# Side-chain substitutions in a minibinder against TsaE

A binder that meets a hydrophobic side chain on a loop, surrounded by charged and aromatic residues, has to cover the nonpolar surface while finding partners for the polar groups it takes away from water. This is the problem posed by the site considered here on TsaE, a tRNA threonylcarbamoyladenosine biosynthesis protein from a Gammaproteobacteria bacterium. All structures and binding outcomes described below come from computational prediction, not from experiment.

Target sequence: MFEPLSLSSPEATEATGRRLAQIIFAAAPDLLCIYLHGELGAGKTTFARGFLRGCGHTGRVPSPTYTLVEPYDCGAYQVFHMDLYRLQDGAELEFLGISDMLHTRSIQLIEWPERGAGGLADADLQVFLKVIPEGRSCELRAGTPAGENLLQQWLV

Starting binder sequence: SLKEEFEKIFDERMIVVVEELKKLKNEKLKEAFYDQLIDLEAYEDGNEESIEKLEEILEKIKKLN

Modelled complex:
Amino acid sequence: MFEPLSLSSPEATEATGRRLAQIIFAAAPDLLCIYLHGELGAGKTTFARGFLRGCGHTGRVPSPTYTLVEPYDCGAYQVFHMDLYRLQDGAELEFLGISDMLHTRSIQLIEWPERGAGGLADADLQVFLKVIPEGRSCELRAGTPAGENLLQQWLV
Amino acid sequence: SLKEEFEKIFDERMIVVVEELKKLKNEKLKEAFYDQLIDLEAYEDGNEESIEKLEEILEKIKKLN
Repeated sequence: MFEPLSLSSPEATEATGRRLAQIIFAAAPDLLCIYLHGELGAGKTTFARGFLRGCGHTGRVPSPTYTLVEPYDCGAYQVFHMDLYRLQDGAELEFLGISDMLHTRSIQLIEWPERGAGGLADADLQVFLKVIPEGRSCELRAGTPAGENLLQQWLV
Repeated sequence: SLKEEFEKIFDERMIVVVEELKKLKNEKLKEAFYDQLIDLEAYEDGNEESIEKLEEILEKIKKLN
């Protein structure tokens, strides 16, 4: 168990997402599922933008709240930025073709994962963003051996 | 950039709005405002108009509290 990281600015939140992407690319896992938790204003999309920039994406990162999934071709990985807040039923998850997303080396980055409970892969990593008086905090928890390996690299 | 600065302000104001919303006793109305805030965050495009909409929602919530 480790202390949450204190993030004093949006730039720090974005840099933290970038750092996680760099660690993942260095470790080169085959498939990875990341749950991204936090309330409104906690910086989930800012974190996701930093993550995608760390994967090499240079363009816009629109919120996937309405589209549910935004795919990104990041070279070595396909990254699926997902937001399940507006998910209406489990059939929508089937329509999104979650299993088809896993044909290549891929990363799922999932906002509001609790809305998709029962239809999602288990998270390898969970990222918790929380509003605190000093800004935000970020805590990582591993859920699989792949996630534990990445968390070990995170702590170095 | 000017866009990144507006995004920072928007996020900071969103925290204020969410904290005020938590004080609202009517759970159905609280949920309705929360849904509006979700939409506004999803639509946010780094501009002053989005901040103005946040302020309008905040004032409505304050009048109810």

The 65-residue binder approaches the target with two helices. M14 and V18 of its first helix and Y34, L37, I38 and E41 of its second surround target L40, while binder D35 and D39 reach target Y85, R86 and Y66. Each trial modifies the reference, meaning the leading design at that point, and is compared with it. Substitutions are always in the binder and are carried forward only when the prediction improves.

## Trial 1: D11→E

D11→E is predicted to be neutral. The aspartate only grazes target G41, T46 and R136, whereas the longer glutamate rests against P10 and hydrogen bonds to T46. However, binder E7 loses its salt bridge with target R49, and binder E41 its hydrogen bond to the target G41 backbone. Gains and losses may cancel.

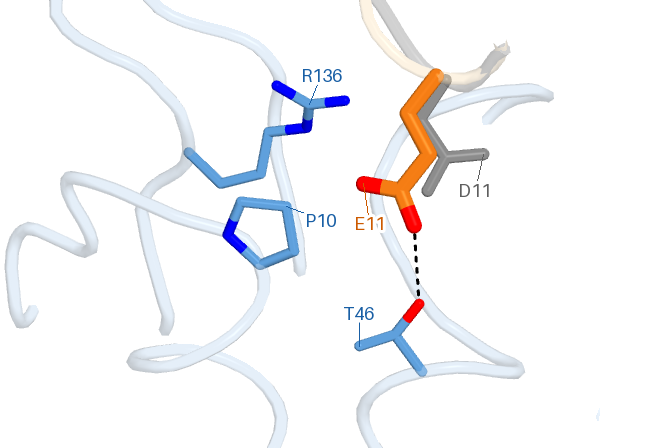
D11→E near target P10, T46 and R136, with the old side chain gray, the new one orange and target residues blue. Only one of the repeated predictions is pictured each time, with dashes for its possible hydrogen bonds; some don't hold up in repeat predictions, and the text doesn't count them.

## Trial 2: E4→S

Predicted affinity holds steady with E4→S. The glutamate has no persistent partner, and the serine hydrogen bonds to target E11. Such a peripheral bond probably competes with water and adds little.

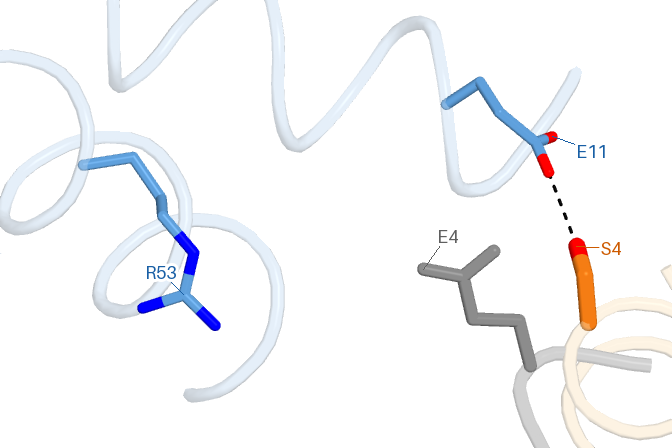
E4→S with target E11 and R53.

## Trial 3: M14→Q and I38→M

Together, M14→Q and I38→M are expected to reduce affinity. Both original residues contact target L40, and I38 also meets Y85 and W112. The variant cannot be placed reliably, so its contacts are unknown. A polar amide and a more flexible chain may cover this surface less well, though either could be responsible.

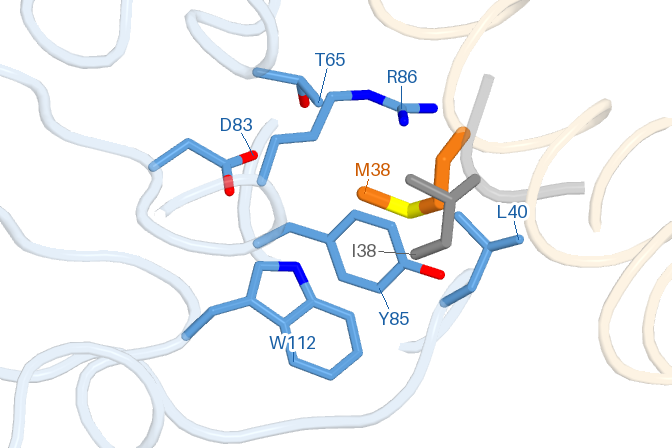
I38→M with target L40, Y85 and W112.

## Trial 4: K8→Y and V18→E

Predicted affinity falls sharply with K8→Y and V18→E. In the reference, binder K8 lies against target P10 and V18 against target L40. No dependable binding mode emerges for the variant. A carboxylate beside the leucine, and near target E39, is a plausible cause, but the tyrosine may contribute.

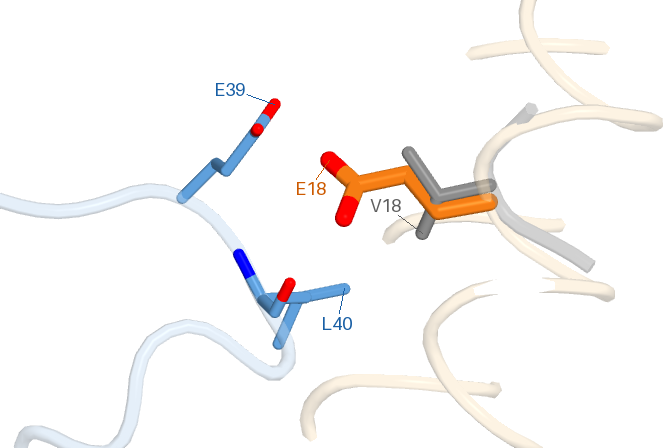
V18→E beside target E39 and L40.

## Trial 5: K8→Q and A42→E

The pair K8→Q and A42→E is predicted to be deleterious. It alters the binder's contact with target P10 and puts a long, charged side chain where alanine just brushes target S63 and T65. Crowding is conceivable, but the variant's position is too uncertain to tell.

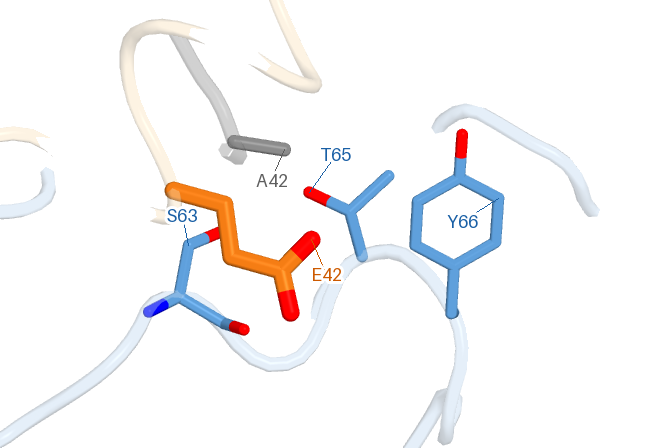
A42→E near target S63, T65 and Y66.

## Trial 6: K22→M and Y34→H

K22→M with Y34→H is expected to hurt binding. Methionine cannot keep the lysine's salt bridge with target E39, and histidine offers a smaller, more polar ring than the tyrosine that contacts target L40, Y85 and W112. Either loss could explain the result, and the modelled complex is too unreliable to distinguish them.

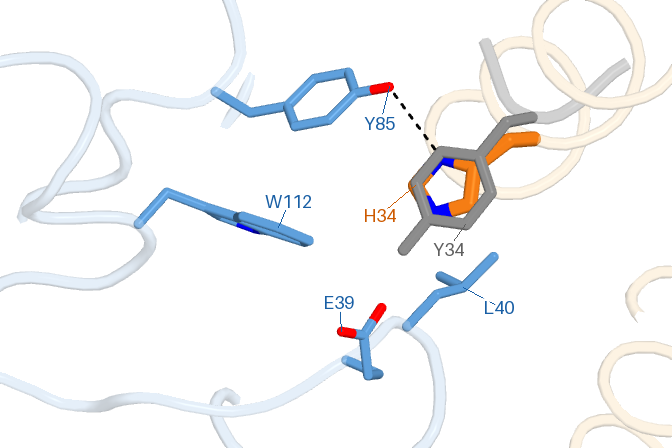
Y34→H with target E39, L40, Y85 and W112.

## Trial 7: I15→K and D39→F

Predicted affinity drops with I15→K and D39→F. Binder I15 makes a hydrophobic contact with target V131, while D39 lies against target Y66, hydrogen bonds to it and forms a salt bridge with R86. The new contacts are undetermined, but each substitution reverses the local chemistry, adding charge at a nonpolar contact or removing it from a polar one.

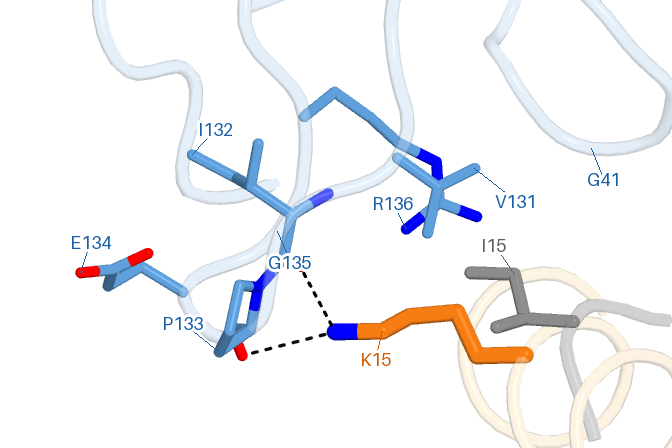
I15→K near target V131 and R136.

## Trial 8: D45→E

D45→E is expected to leave affinity essentially unchanged. The aspartate in the binder's loop forms a salt bridge with target R60, and the glutamate finds no lasting partner. This ion pair therefore seems to contribute little.

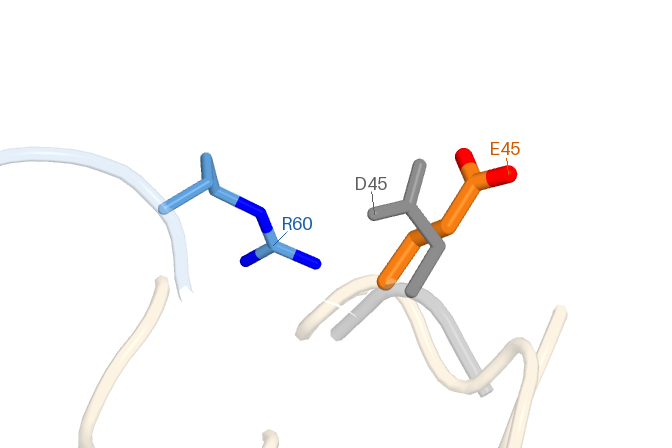
D45→E with target R60.

## Trial 9: I38→F, D39→L and A42→T

I38→F, D39→L and A42→T are predicted to be strongly deleterious, and no trustworthy arrangement is found. Phenylalanine adds bulk where isoleucine meets target L40, Y85 and W112. Leucine cannot reproduce the aspartate's polar bonds to target Y66 and R86, and threonine adds a branch near S63 and T65. Their separate effects are unresolved.

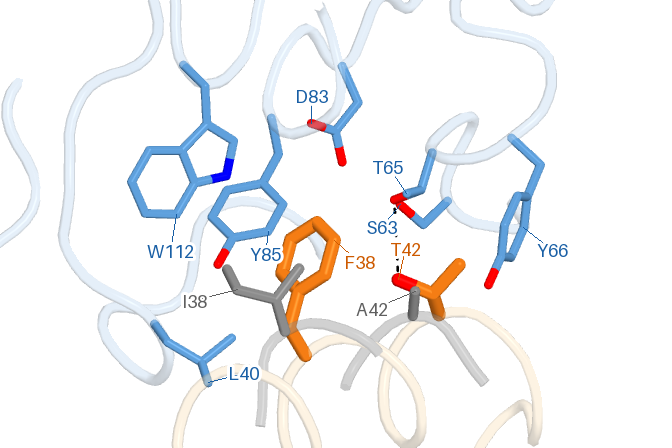
I38→F and A42→T with target L40, S63, T65, Y85 and W112.

## Trial 10: V18→K

V18→K alone is expected to reduce affinity greatly. The valine contacts target L40, and with lysine the binder has no well-defined placement. An opposite charge nearby, on target E39, evidently does not compensate. Read alongside the glutamate of trial 4, this suggests that position 18 needs a compact nonpolar side chain.

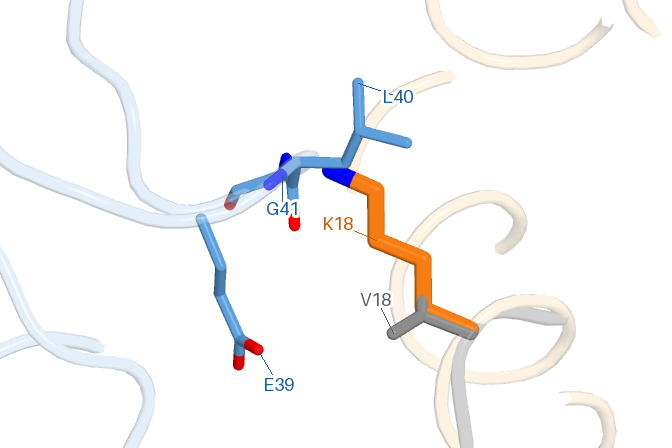
V18→K laid onto the earlier design's pose, with target E39, L40 and G41.

## Trial 11: I15→R, D35→T and L37→Y

Predicted affinity falls steeply with I15→R, D35→T and L37→Y. In the reference, I15 contacts target V131, L37 contacts target L40, and D35 hydrogen bonds to Y85 and, through a backbone interaction, to R86. The variant's geometry is uncertain, but added bulk at the hydrophobic contacts and loss of the carboxylate could all contribute.

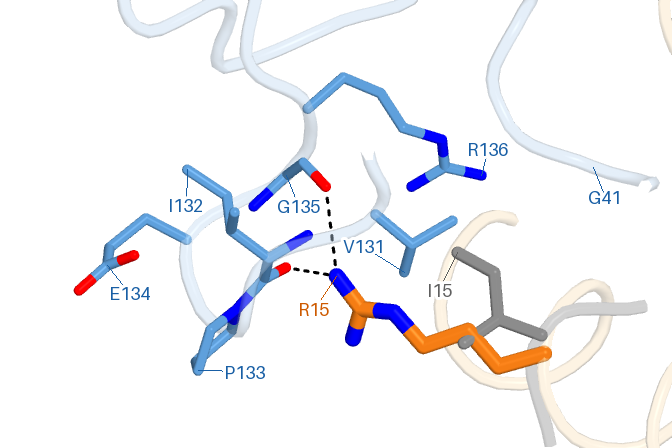
I15→R near target V131, E134 and R136.

## Trial 12: E41→L and A42→S

Combining E41→L with A42→S is expected to hurt binding severely. Binder E41 both lies against target L40 and hydrogen bonds to the backbone of G41, and a leucine side chain could fill only the first role. Serine adds a hydroxyl near target S63 and T65. With no credible model of the complex, neither can be singled out.

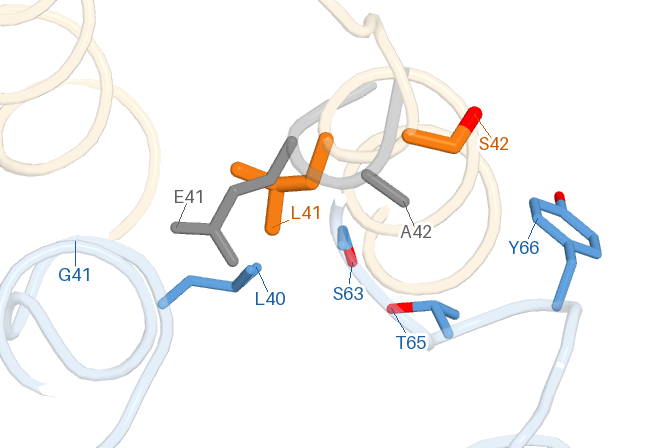
E41→L and A42→S laid onto the earlier design's pose, with target L40, G41, S63 and T65.

## Trial 13: I15→Q, I38→W and D39→W

A large fall in predicted affinity accompanies I15→Q, I38→W and D39→W. Glutamine makes the contact with target V131 polar, while adjacent tryptophans replace the residues facing target L40, Y85, W112, Y66 and R86. Their placement is unresolved, but the rings may be too large, and the salt bridge with R86 is no longer possible.

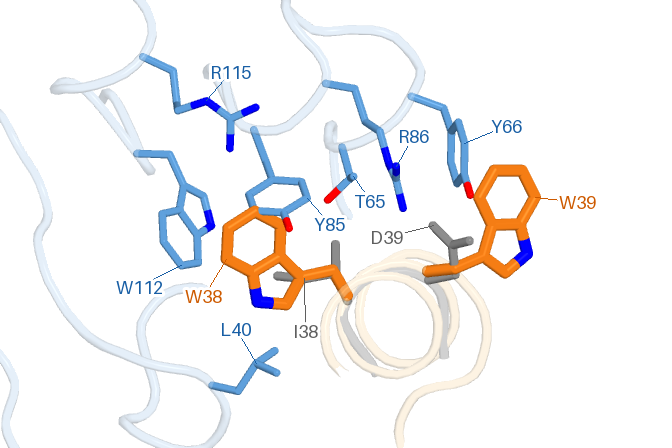
I38→W and D39→W laid onto the earlier design's pose, with target L40, Y66, Y85, R86 and W112.

## Trial 14: I15→F, Y34→Q and I38→L

I15→F, Y34→Q and I38→L are together expected to reduce affinity. The first enlarges the residue facing target V131, and the others alter the pair that covers target L40, Y85 and W112. Losing the tyrosine ring may matter, as in trial 6, although the variant yields no reliable contacts to support this.

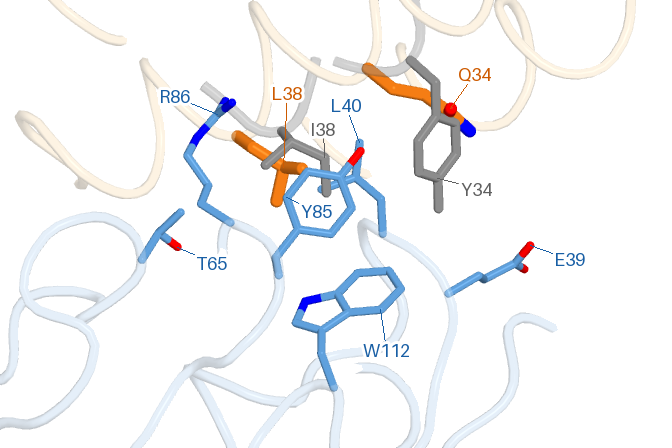
I38→L and Y34→Q with target L40, Y85 and W112.

## Trial 15: E41→R

On its own, E41→R is predicted to be deleterious, and the binding mode becomes uncertain. Like the leucine of trial 12, arginine lacks a side-chain acceptor for the target G41 backbone. That bond also disappears in trial 1 without a net penalty, so the glutamate's charge or its fit against target L40 may matter too.

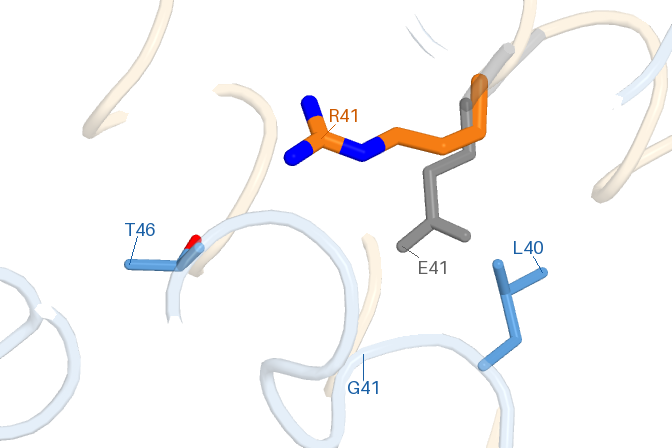
E41→R with target L40, G41 and T46.

## Trial 16: L29→E and Y43→E

Predicted affinity rises with L29→E and Y43→E, and this variant becomes the reference. Neither position touches the target consistently, before or after. Elsewhere, binder D11 gains a salt bridge with target R136, while binder E7 loses its bridge with R49. The contacts do not clearly explain the improvement, which may be indirect.

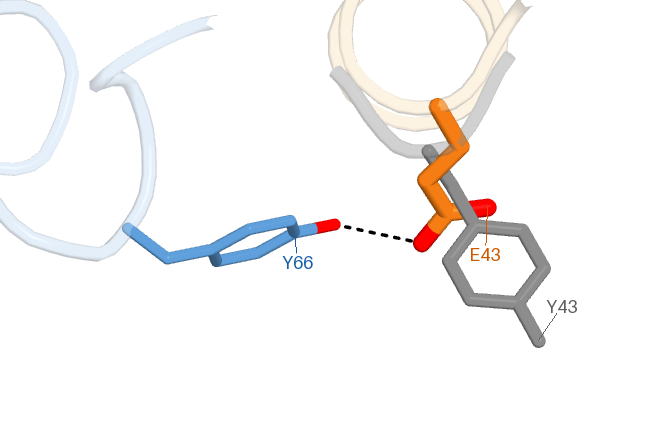
Y43→E near target Y66.

## Trial 17: I15→V, L40→I and E44→Q

I15→V, L40→I and E44→Q are expected to enhance affinity, and all are carried forward. The valine keeps the isoleucine's contact with target V131 but not that with R136. Binder positions 40 and 44 have no stable partner in either design. Binder A42 and E43 now rest against target T65 and Y66, respectively, while D11 loses its contacts with P10 and R136. The binder may be settling differently, but no single substitution can be credited.

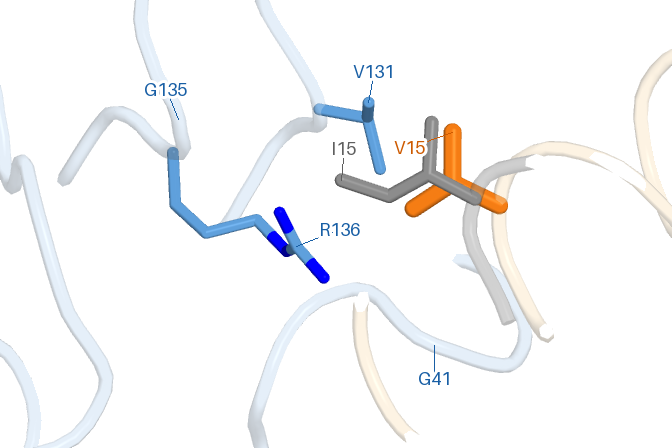
I15→V with target V131 and R136.

## Trial 18: G46→F

G46→F is expected to help binding greatly and is retained. The glycine has no regular target contact, and the phenylalanine only skims target R49. Binder E7 and D11 gain contact with target P10, and D11 recovers its salt bridge with R136. Binder K8 parts from target P10 and E11, and A42 from T65. The ring's own contact seems too small to account for the gain, so replacing a flexible glycine may instead steady the binder's loop.

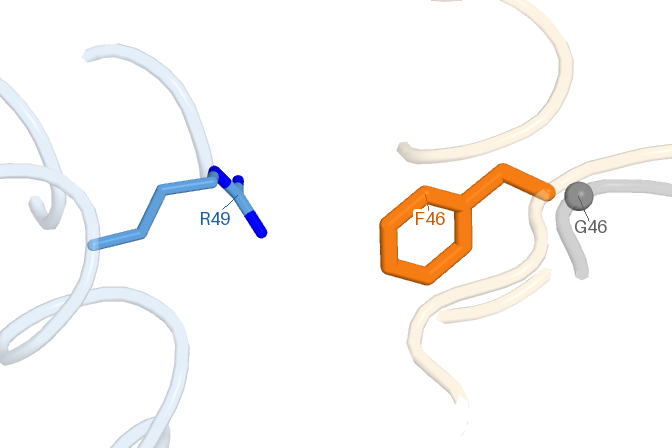
G46→F with target R49.

## The final design

The best design overall carries L29→E, Y43→E, I15→V, L40→I, E44→Q and G46→F. Its predicted affinity is far above that of the starting binder, and its interface is modelled with confidence.

Final binder sequence: SLKEEFEKIFDERMVVVVEELKKLKNEKEKEAFYDQLIDIEAEQDFNEESIEKLEEILEKIKKLN

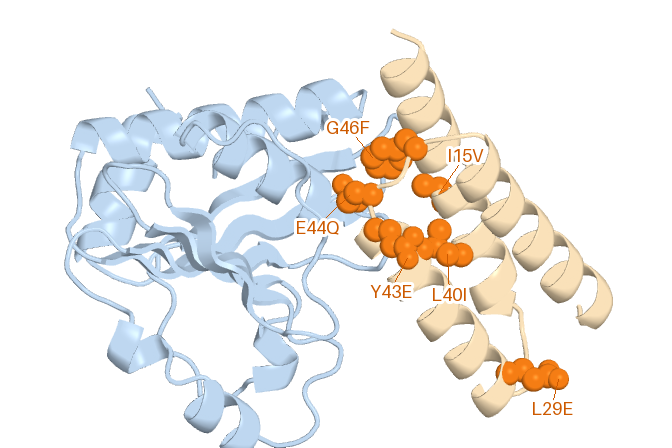
The whole final complex, with the target pale blue, the binder pale orange and side chains that differ from the start shown as orange spheres.

The residues around target L40 are unchanged. Toward the binder's loop, A42 now makes a backbone hydrogen bond with target S63, and E43 one with R60. Binder Q44 lies against target T45 and P62 and hydrogen bonds to R49, which again pairs with binder E7.

## What this target wants from a binder

The predictions favor a close-fitting hydrophobic collar around target L40, formed by binder M14, V18, Y34, L37 and I38, with the tyrosine and isoleucine extending to target Y85 and W112. A branched aliphatic residue at position 15 suits target V131. Around this core, they favor acids at binder positions 35 and 39 for target Y85, Y66 and R86, glutamate at 41 for the target G41 backbone, and lysine at 22 for target E39. Only positions 18 and 41 among these are tested singly, so the other preferences are less certain.

The predictions argue against charge at position 18, arginine at 41 and, more tentatively, large aromatics at 38 or loss of the acid at 39. Small adjustments at 4, 11 and 45 are computed to make little difference. The predicted gains come from preserving the core and changing mostly residues outside it, above all by placing phenylalanine at position 46 in the binder's loop.